# A nanobody against Paenibacillus acetyl-CoA acetyltransferase

The starting design is a nanobody that lays its CDR3 along a strand of acetyl-CoA acetyltransferase from Paenibacillus, with CDR2 reaching over nearby strands and part of the framework resting on a loop.

Target sequence: MMNEPIQQQLQPLYQADPAMVQSVKSARDRVHDVARHCLNRPVRVHTMAGHVHEGVIVHVDDDHLYIRVTVHDQTRGFFNPLASAYAYNDVILPLVLYNLLAITLLYT

Starting binder: QLQLVESGGGLVQAGGSMRLSCAASGTISKYLMGWHRQAPGKQRELVAKIVFGDTDYDDSVKGRFTISRDNTKNTVYLQMNSLKVEDTAVYYCAAKEFGYDRKEYWGQGTQVTVSS

Structure prediction before any mutation:
């Protein structure tokens, strides 16, 4: 009878504490829910790294929200001299949900 | 490096329909996808774009053209209805990365010719 080769059991170099994992998941789920309710709305987002992003949330998945920010850009390519360069050059930034400290709705 | 290959172009009579396809070498859900066209002697212009299910169109094609995608096939489509002679051009598929990089990838183009 053919036996499978003996395989060395792989051990993680890091293993997160299960209680910590649950807390982090709960916070991410909260942030995810808030972000979804702010779809297509202008927001200010603060990250753990201290960055502040203002723009419109255009998508949310399990791990990221995606915020569209407007940039002034003089580097449009030769082949795209459109009058609507603003909309074409919009930047969509993926922001990791686990890194978010705050999401604030903006009103003018 | 993302590679894009257009297909489906050809000759069509005015008033007719045609569907262009753009096959990508990788996952397209990470990109803003678009169709551009360039008529002889004119500058290349954006025709349609799609990101996360949101679509936008040049005014000249609204109501006649529809951009769509199939993420499982890594393919973007342009359905062109009620074609006009003015739609004659080389059509290019393009992809734009998220983030401040904004790197663009372009296909080789497919000719669409609309005869009266």
């Amino acid at each position: 009878m053919m036996n499978e080769p003996i395989q060395q059991q792989l051990q993680p170099l890091y293993q997160a504490d299960p209680a910590m994992v649950q807390s982090v998941k709960s916070a991410r789920d909260r942030v995810h829910d808030v972000a979804r309710h702010c779809l297509n709305r202008p927001v200010r987002v603060h990250t753990m790294a201290g960055h502040v992003h203002e723009g419109v949330i255009v998508h949310v998945d399990d791990d990221h929200l995606y915020i569209r920010v407007t940039v002034h850009d003089q580097t449009r390519g030769f082949f795209n001299p459109l009058a609507s360069a603003y909309a074409y050059n919009d930047v969509i930034l993926p922001l990791v949900l686990y890194n978010l400290l705050a999401i604030t709705l903006l009103y003018t | 490096q993302l590679q894009l290959v257009e297909s489906g172009g050809g000759l069509v009579q005015a008033g007719g329909s045609m569907r262009l396809s753009c096959a990508a070498s990788g996952t397209i859900s990470k990109y803003l996808m678009g169709w551009h066209r360039q008529a002889p002697g004119k500058q290349r212009e954006l025709v349609a774009k799609i990101v996360f299910g949101d679509t936008d169109y040049d005014d000249s094609v609204k109501g006649r053209f529809t951009i769509s995608r199939d993420n499982t096939k890594n393919t973007v489509y342009l359905q062109m209805n009620s074609l006009k002679v003015e739609d004659t051009a080389v059509y290019y598929c393009a992809a734009k990365e998220f983030g401040y990089d904004r790197k663009e990838y372009w296909g080789q183009g497919t000719q669409v010719t609309v005869s009266s």

Residues are numbered sequentially along each chain, with no antibody numbering scheme. All structures and outcomes here come from computation, and none has been measured in an experiment.

In the binder's CDR3, Gly99 makes a backbone-to-backbone hydrogen bond with target Ile92. On one side of it, Phe98 sits against target Tyr66, Ile92 and Pro94; on the other, Tyr100 covers target Val91 and Leu93. Lys96 and Arg102 hydrogen-bond to the target backbone at Tyr88 and Asn89, respectively. In CDR2, Val51 meets target Ile92, Phe52 lies across target Val58, His59 and Tyr66, and Lys49 bonds to the backbone of target Ala87. The framework's His36 and Leu46 lean on target Tyr88.

## CDR3 and the neighbouring Phe52

The first step puts arginine in place of Lys96, phenylalanine in place of Gly99 and histidine in place of Arg102. Computed binding goes down sharply. All three original residues bond to the target backbone, and Arg102 also forms a salt bridge with target Asp73. The variant cannot be placed reliably, so the loss cannot be traced to one swap.

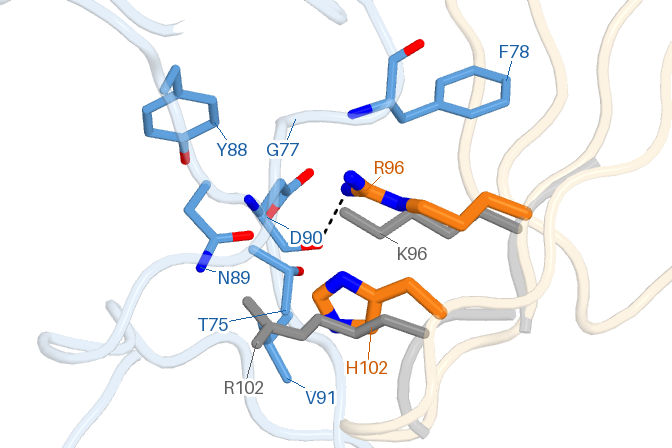
Histidine in place of Arg102 and arginine in place of Lys96, with old side chains gray, new ones orange, and target residues, including Tyr88, Asn89 and Val91, blue. Each close-up shows one of several predicted models, with close polar atoms joined by dashes; the discussion ignores those that don't recur across predictions.

With glutamate in place of Lys103 in CDR3, computed binding is essentially unchanged, and the starting design stays. Neither side chain holds on to the target. The binder shifts, gaining a salt bridge from Lys30 to target Asp61 and packing against target Phe78 and Phe79, but these bring no net benefit.

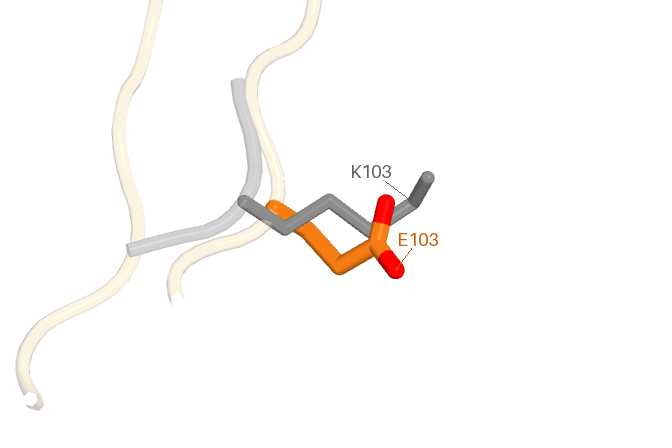
Glutamate in place of Lys103, with the old binder laid onto the new pose and no target residue near enough to draw.

Next come methionine in place of Phe52, leucine in place of Phe98 and leucine in place of Tyr100. This variant is predicted to bind far worse, and it has no dependable pose. The three rings cover the target's strands from Val58 and Tyr66 across to Leu93. Their replacements are still hydrophobic, which suggests that size or flatness matters at one or more of these positions.

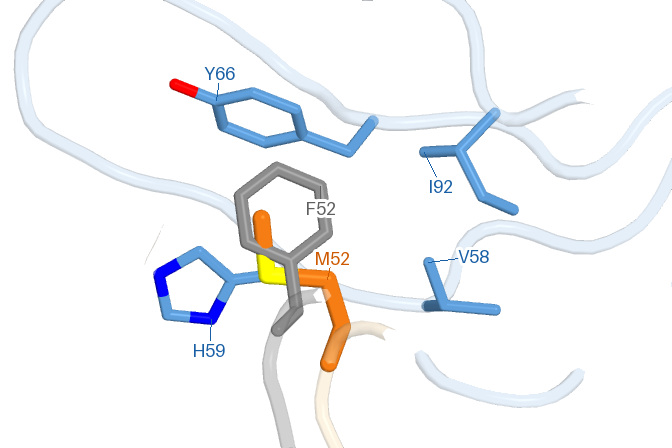
Methionine in place of Phe52, beside target Val58, His59, Tyr66 and Ile92.

Serine in place of Phe52, arginine in place of Lys96 and phenylalanine in place of Tyr100 make the design much less likely to bind, by the model. Its placement is too uncertain to read new contacts. Serine could hardly cover target Val58, His59 and Tyr66 as Phe52 does, so it is a plausible cause, though the other swaps may contribute.

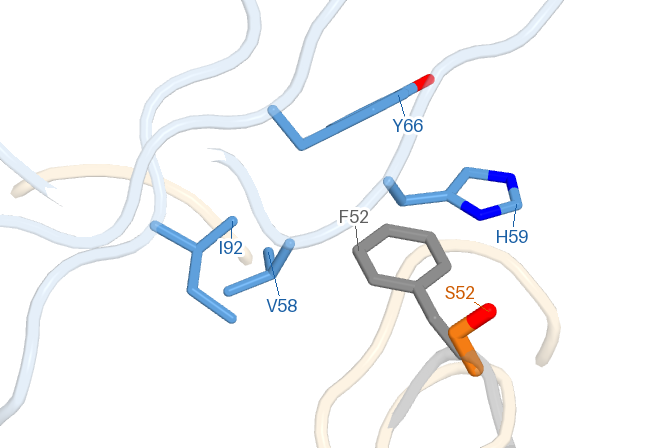
Serine in place of Phe52, laid onto the earlier pose near target Val58, His59, Tyr66 and Ile92.

## CDR2 and the flanks of CDR3

The next step combines glutamate in place of Gly53, arginine in place of Lys96 and glutamate in place of Lys103. Computed binding goes up, and all three pass into the best design so far. In CDR2, Glu53 grazes target Val58 and His59, where glycine had no lasting contact. Arg96 gives up lysine's backbone hydrogen bond and brushes target Gly77, Phe78 and Tyr88, while Glu103 stays clear. Such light contacts do not explain the gain, but arginine is evidently acceptable at 96.

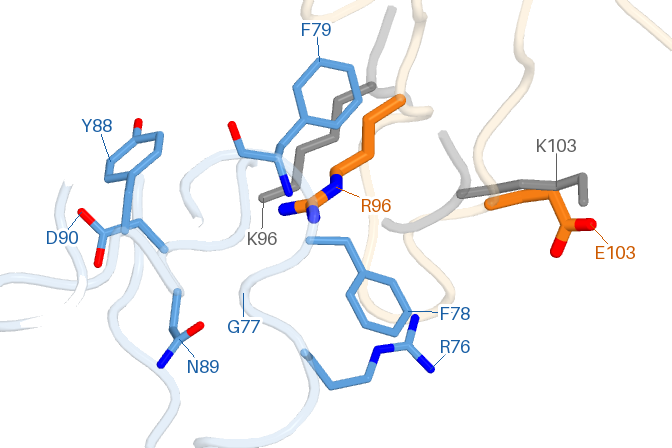
Arginine in place of Lys96 and glutamate in place of Lys103, with target Gly77, Phe78, Tyr88 and their neighbours.

On that design, phenylalanine in place of Gly99 alone sends computed binding far down. No reliable pose remains. Glycine brings its backbone close enough to bond with target Ile92, and a bulky side chain probably either crowds that approach or restricts the loop's shape. This swap could have been enough to spoil the first step.

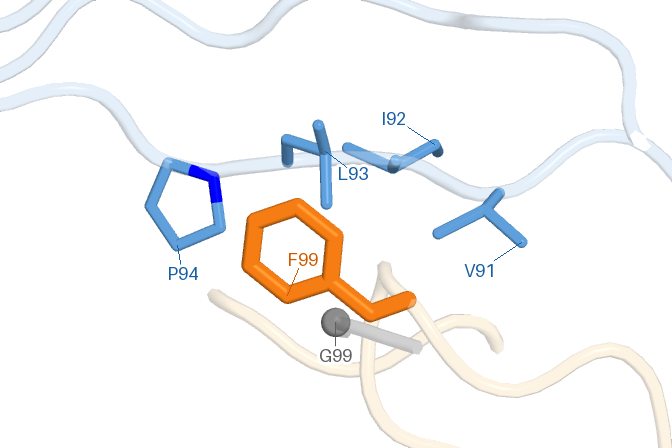
Phenylalanine in place of Gly99, laid onto the earlier pose beside target Val91, Ile92, Leu93 and Pro94.

Alanine in place of Glu53 is predicted to bind about equally well, so glutamate stays. The faint contacts with target Val58 and His59 disappear at no evident cost. The glutamate side chain is therefore unlikely to account for the earlier gain.

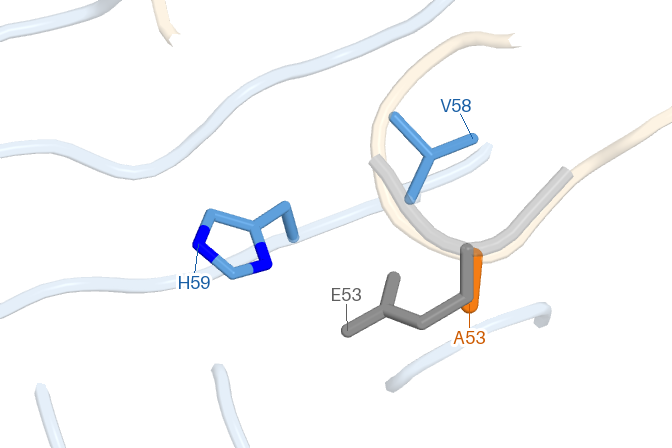
Alanine in place of Glu53, next to target Val58 and His59.

A step across all three loops puts phenylalanine in place of Met33, valine in place of Lys49, serine in place of Arg102 and alanine in place of Glu104. Computed binding holds roughly level, and the swaps are not kept. The binder takes a different pose. Positions 33 and 49, both disengaged in the best design so far, now reach the target: Phe33 skims its Tyr86, and Val49 rests on its Ala83 and Tyr86. Ala104 loses a slight contact with target Phe78, and Ser102 loses all of arginine's contacts. The gains and losses may offset each other.

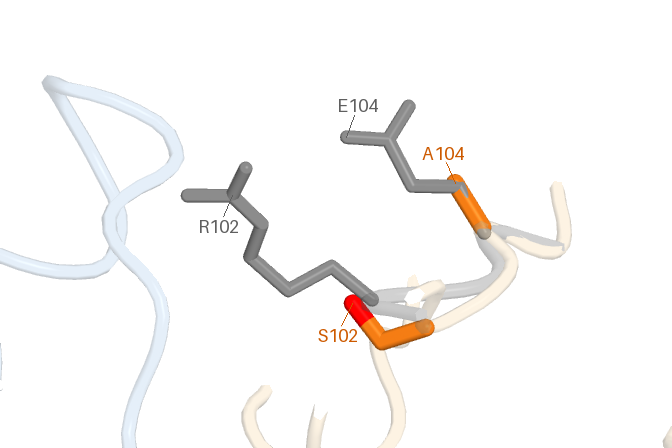
Serine in place of Arg102 and alanine in place of Glu104, with the old binder laid onto the new pose and no target residue in drawing range.

With tryptophan in place of Arg102 as the only swap, the nanobody is predicted to bind better and becomes the best design so far. Arginine bridges to target Asp73, bonds to target Asn89 and lies against target Val91, but it also presses a positive charge against target Arg76. Tryptophan only grazes target Ala83 and Val91, while a shift in pose brings binder Asp54 onto target Val58. Relief of the repulsion, or the shift itself, seems a likelier explanation than packing by the new ring.

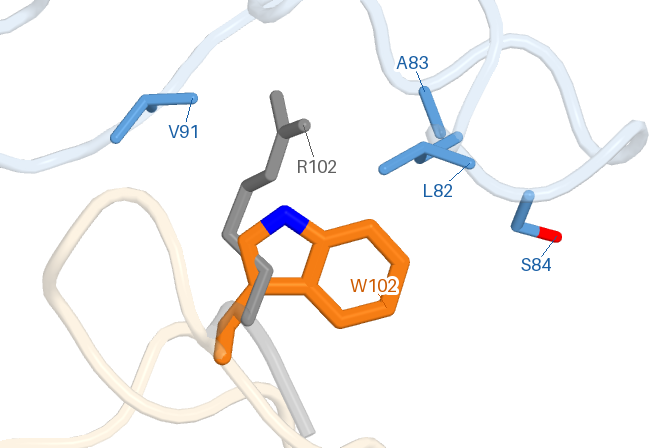
Tryptophan in place of Arg102 near target Leu82, Ala83, Ser84 and Val91, with the old binder laid onto the new pose.

## The strand surface and the loop around target Tyr88

Valine in place of Leu32, leucine in place of Phe98 and leucine in place of Trp102 bring computed binding down steeply. The binder moves, and position 32 in CDR1 leaves target Tyr88 for target Phe78 and Phe79. Leu102 settles against target Arg76. Leu98 keeps target Tyr66 and Ile92 but no longer reaches Pro94. Any of these changes could contribute.

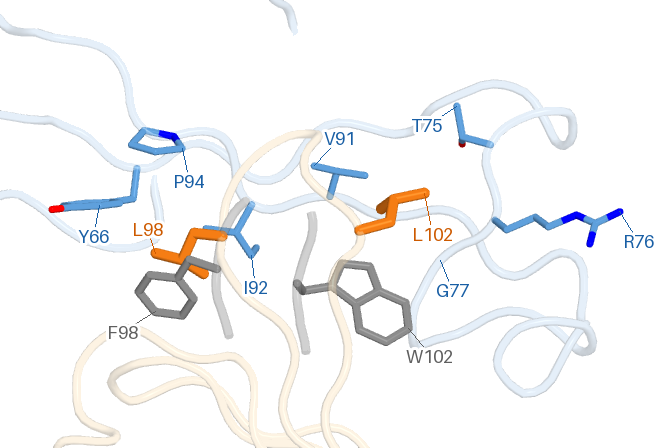
Leucine in place of both Phe98 and Trp102, with target Tyr66, Arg76, Ile92 and Pro94 among the residues drawn.

The following step has phenylalanine in place of Val51, leucine in place of Phe98 and aspartate in place of Glu104. It is predicted to bind much worse. Phe51 spreads from target Ile92 onto Val58 and Tyr66, but in the shifted pose both Leu98 and binder Phe52 lose that tyrosine. Binder Tyr100 comes off target Val91, and Asp104 loses light contacts with target Tyr86 and Tyr88. The added ring may be displacing its neighbours.

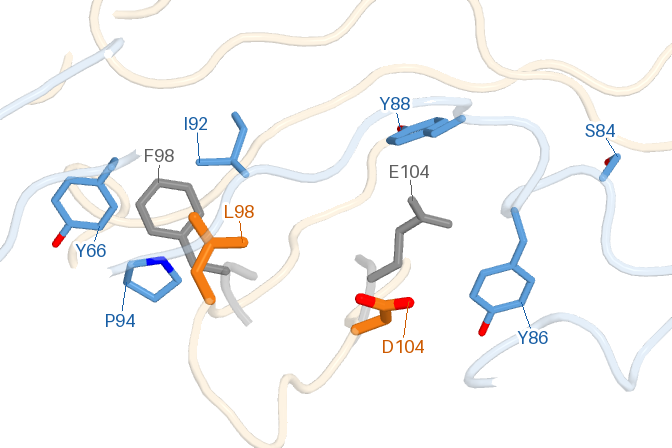
Leucine in place of Phe98 and aspartate in place of Glu104, with target Tyr66, Tyr86, Tyr88, Ile92 and Pro94.

Then come serine in place of Asp54, lysine in place of Arg96, aspartate in place of Glu97 and arginine in place of Trp102. By the model, this design is less likely to bind. Ser54 stays on target Val58 but trades a salt bridge with target Arg68 for a hydrogen bond. As the pose shifts, both position 96 and framework Leu46 lose their packing on target Tyr88, which may be the main cost. Position 97 remains off the interface, and the restored Arg102 recovers none of its former contacts.

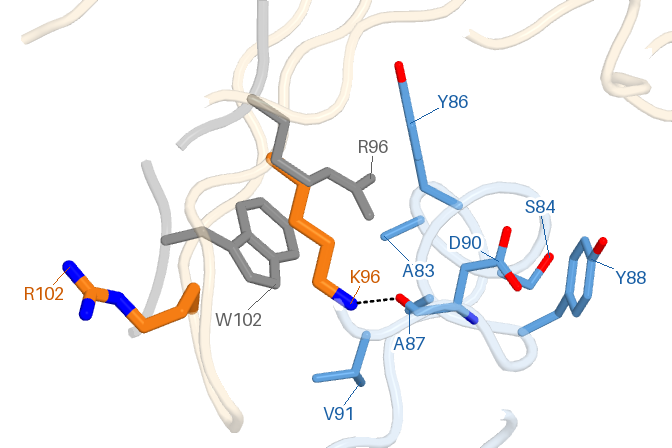
Lysine in place of Arg96 and arginine in place of Trp102, near target Ala83, Tyr88, Asp90 and Val91.

With tryptophan in place of Lys30, phenylalanine in place of Gly34, tyrosine in place of Lys49 and serine in place of Phe52, computed binding falls a long way. The variant has no trustworthy pose. In the best design so far, Lys30 in CDR1 pairs with target Asp61, and Lys49 pairs with target Asp90. The swaps remove both charges, take the Phe52 ring off target His59 and Tyr66, and add bulk at 34, where there was no contact. Their effects cannot be separated.

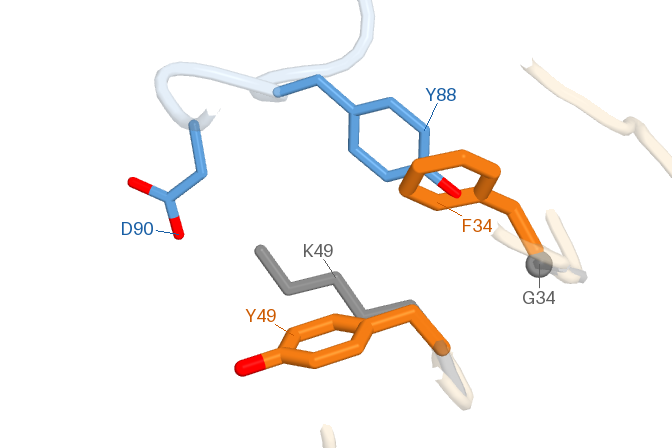
Tyrosine in place of Lys49 and phenylalanine in place of Gly34, laid onto the earlier pose near target Tyr88 and Asp90.

Leucine in place of Phe98, now on its own, is predicted to bind far worse. Leucine still meets target Tyr66 and Ile92 but misses Pro94. Farther away, binder Leu46, Lys49 and Asp54 lose contacts with target Tyr88, Asp90 and Val58, respectively. The phenyl ring seems to seat the wider interface, and its loss could explain much of the drop in the earlier Leu98 variants.

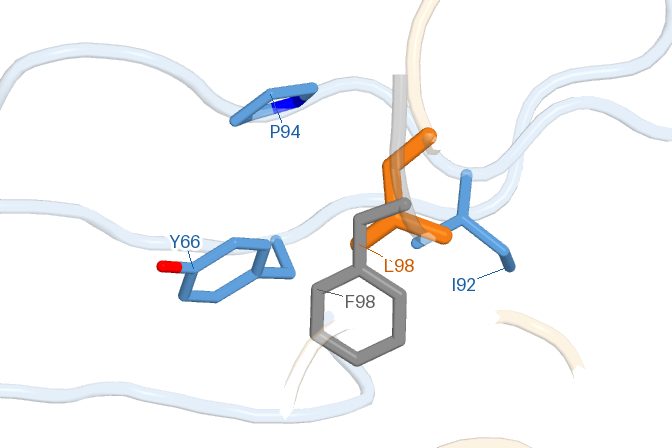
Leucine in place of Phe98, beside target Tyr66, Ile92 and Pro94.

Isoleucine in place of Met33, valine in place of Arg96 and valine in place of Phe98 leave the design far less likely to bind, by the model. Val98 also falls short of target Pro94. Position 96 moves from target Tyr88 to Tyr86, which Ile33 now brushes. In the shifted pose, binder Trp102 gains target Phe79, but Lys49 loses its salt bridge and Tyr100 leaves target Val91. The new peripheral contacts apparently cannot replace the central ones.

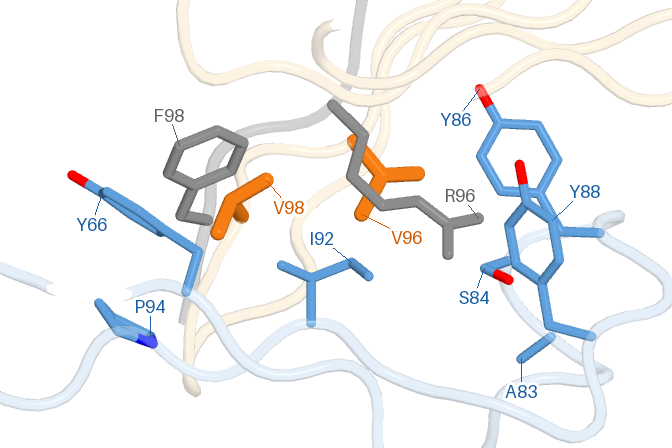
Valine in place of both Phe98 and Arg96, with target Tyr66, Tyr86, Tyr88, Ile92 and Pro94.

Another step puts asparagine in place of Lys30, tyrosine in place of Arg96 and leucine in place of Tyr100. Computed binding goes down heavily. Asn30 loses the salt bridge to target Asp61 and a hydrogen bond to target Tyr66, while Tyr96 keeps contact with target Tyr88. Leu100 only skims target Val71, Val91 and Leu93, although a shift brings binder Trp102 onto that Val91. Looser cover of the strand is a reasonable suspect, but it is not isolated here.

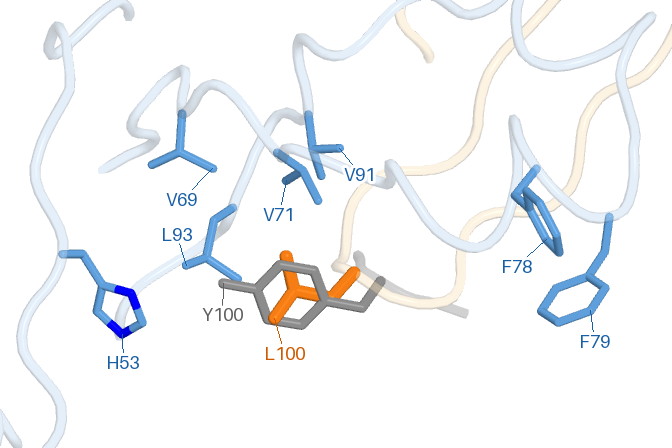
Leucine in place of Tyr100, among target residues including Val71, Val91 and Leu93.

Tryptophan in place of Lys49, isoleucine in place of Val51, tryptophan in place of Phe98 and glutamine in place of Tyr100 give a design predicted to bind much worse. There is no credible pose to inspect. The swaps enlarge two side chains that share target Ile92, remove the charge paired with target Asp90 and take the ring off target Val91 and Leu93. Crowding and lost contacts are both possible causes.

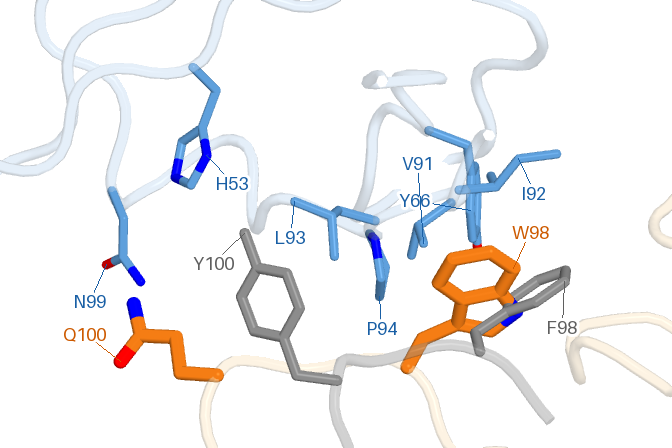
Tryptophan in place of Phe98 and glutamine in place of Tyr100, with target Tyr66 and Val91 through Pro94.

## Target Arg68, Asp90 and the adjoining strands

Next are glutamate in place of Leu32, serine in place of Asp54, glutamine in place of Trp102 and proline in place of Glu104. Computed binding goes up, and all four enter the best design so far. Glu32 gives up packing on target Tyr88 and takes over the salt bridge to target Arg68 from position 54, where serine still meets target Val58. Gln102 has no lasting contact, and Pro104 just grazes target Tyr88.

Elsewhere, binder Arg96 gains a salt bridge with target Asp90 and His36 gains a hydrogen bond to target Tyr88, while Lys30 loses its bond to target Tyr66. The rearranged polar network may explain the gain, even though it puts Glu32 near target Asp90 and Lys49 near target Arg68. No single swap can take the credit.

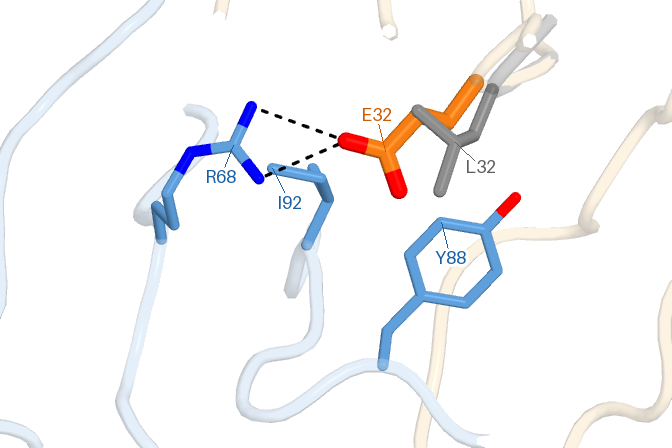
Glutamate in place of Leu32, with target Arg68, Tyr88 and Ile92.

With asparagine in place of Phe52, lysine in place of Phe98 and methionine in place of Gly99, the nanobody is much less likely to bind, by the model. It finds no settled pose. Polar side chains replace both rings on target Tyr66, and bulk appears where the backbone bonds to target Ile92. The loss is consistent with the earlier single swaps at 98 and 99.

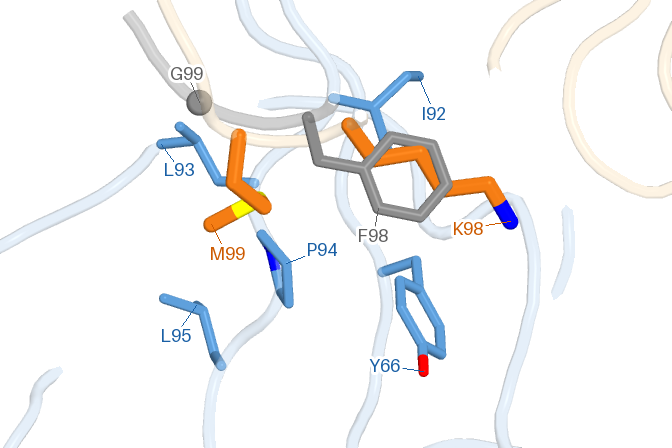
Lysine in place of Phe98 and methionine in place of Gly99, laid onto the earlier pose near target Tyr66 and Ile92 through Leu95.

## The interface as a whole

The best design overall differs from the start by Glu32, Glu53, Ser54, Arg96, Gln102, Glu103 and Pro104, and it is predicted to bind far better, with a confidently modelled interface.

Final binder: QLQLVESGGGLVQAGGSMRLSCAASGTISKYEMGWHRQAPGKQRELVAKIVFESTDYDDSVKGRFTISRDNTKNTVYLQMNSLKVEDTAVYYCAAREFGYDQEPYWGQGTQVTVSS

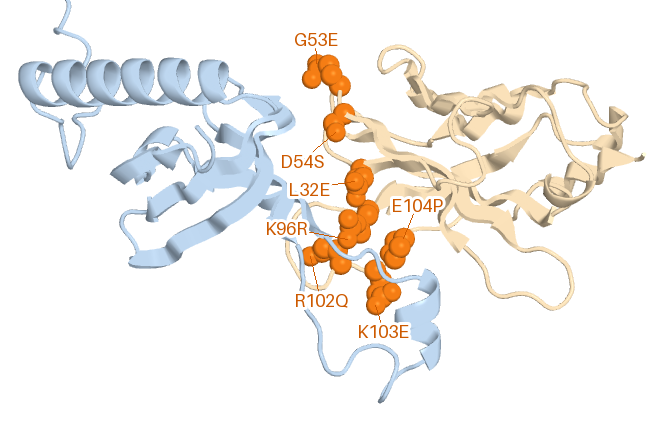
The final complex, with the target pale blue, the binder pale orange and the side chains that differ from the start as orange spheres.

The predictions favor a binder that keeps Phe98, Gly99 and Tyr100 along the target strand around Ile92. The evidence is firmest for phenylalanine at 98 and glycine at 99, where single swaps are very costly. Tyr100, over target Val71, Val91 and Leu93, and Phe52, over target His59 and Tyr66, also look worth keeping, though both were changed only alongside other residues.

Around this core, the predictions favor enclosing target Tyr88 with binder His36, Leu46, Lys49 and Arg96, and matching the nearby charges: an acidic side chain, as at 32, for target Arg68, and basic ones at 49 and 96 for target Asp90. Positions 53 and 103 are tolerant of the swaps tried, and 102 needs no salt bridge. The things to avoid are a smaller aliphatic residue at 98, bulk at 99, stripping the rings from the target's strands and, probably, a positive charge at 102 beside target Arg76.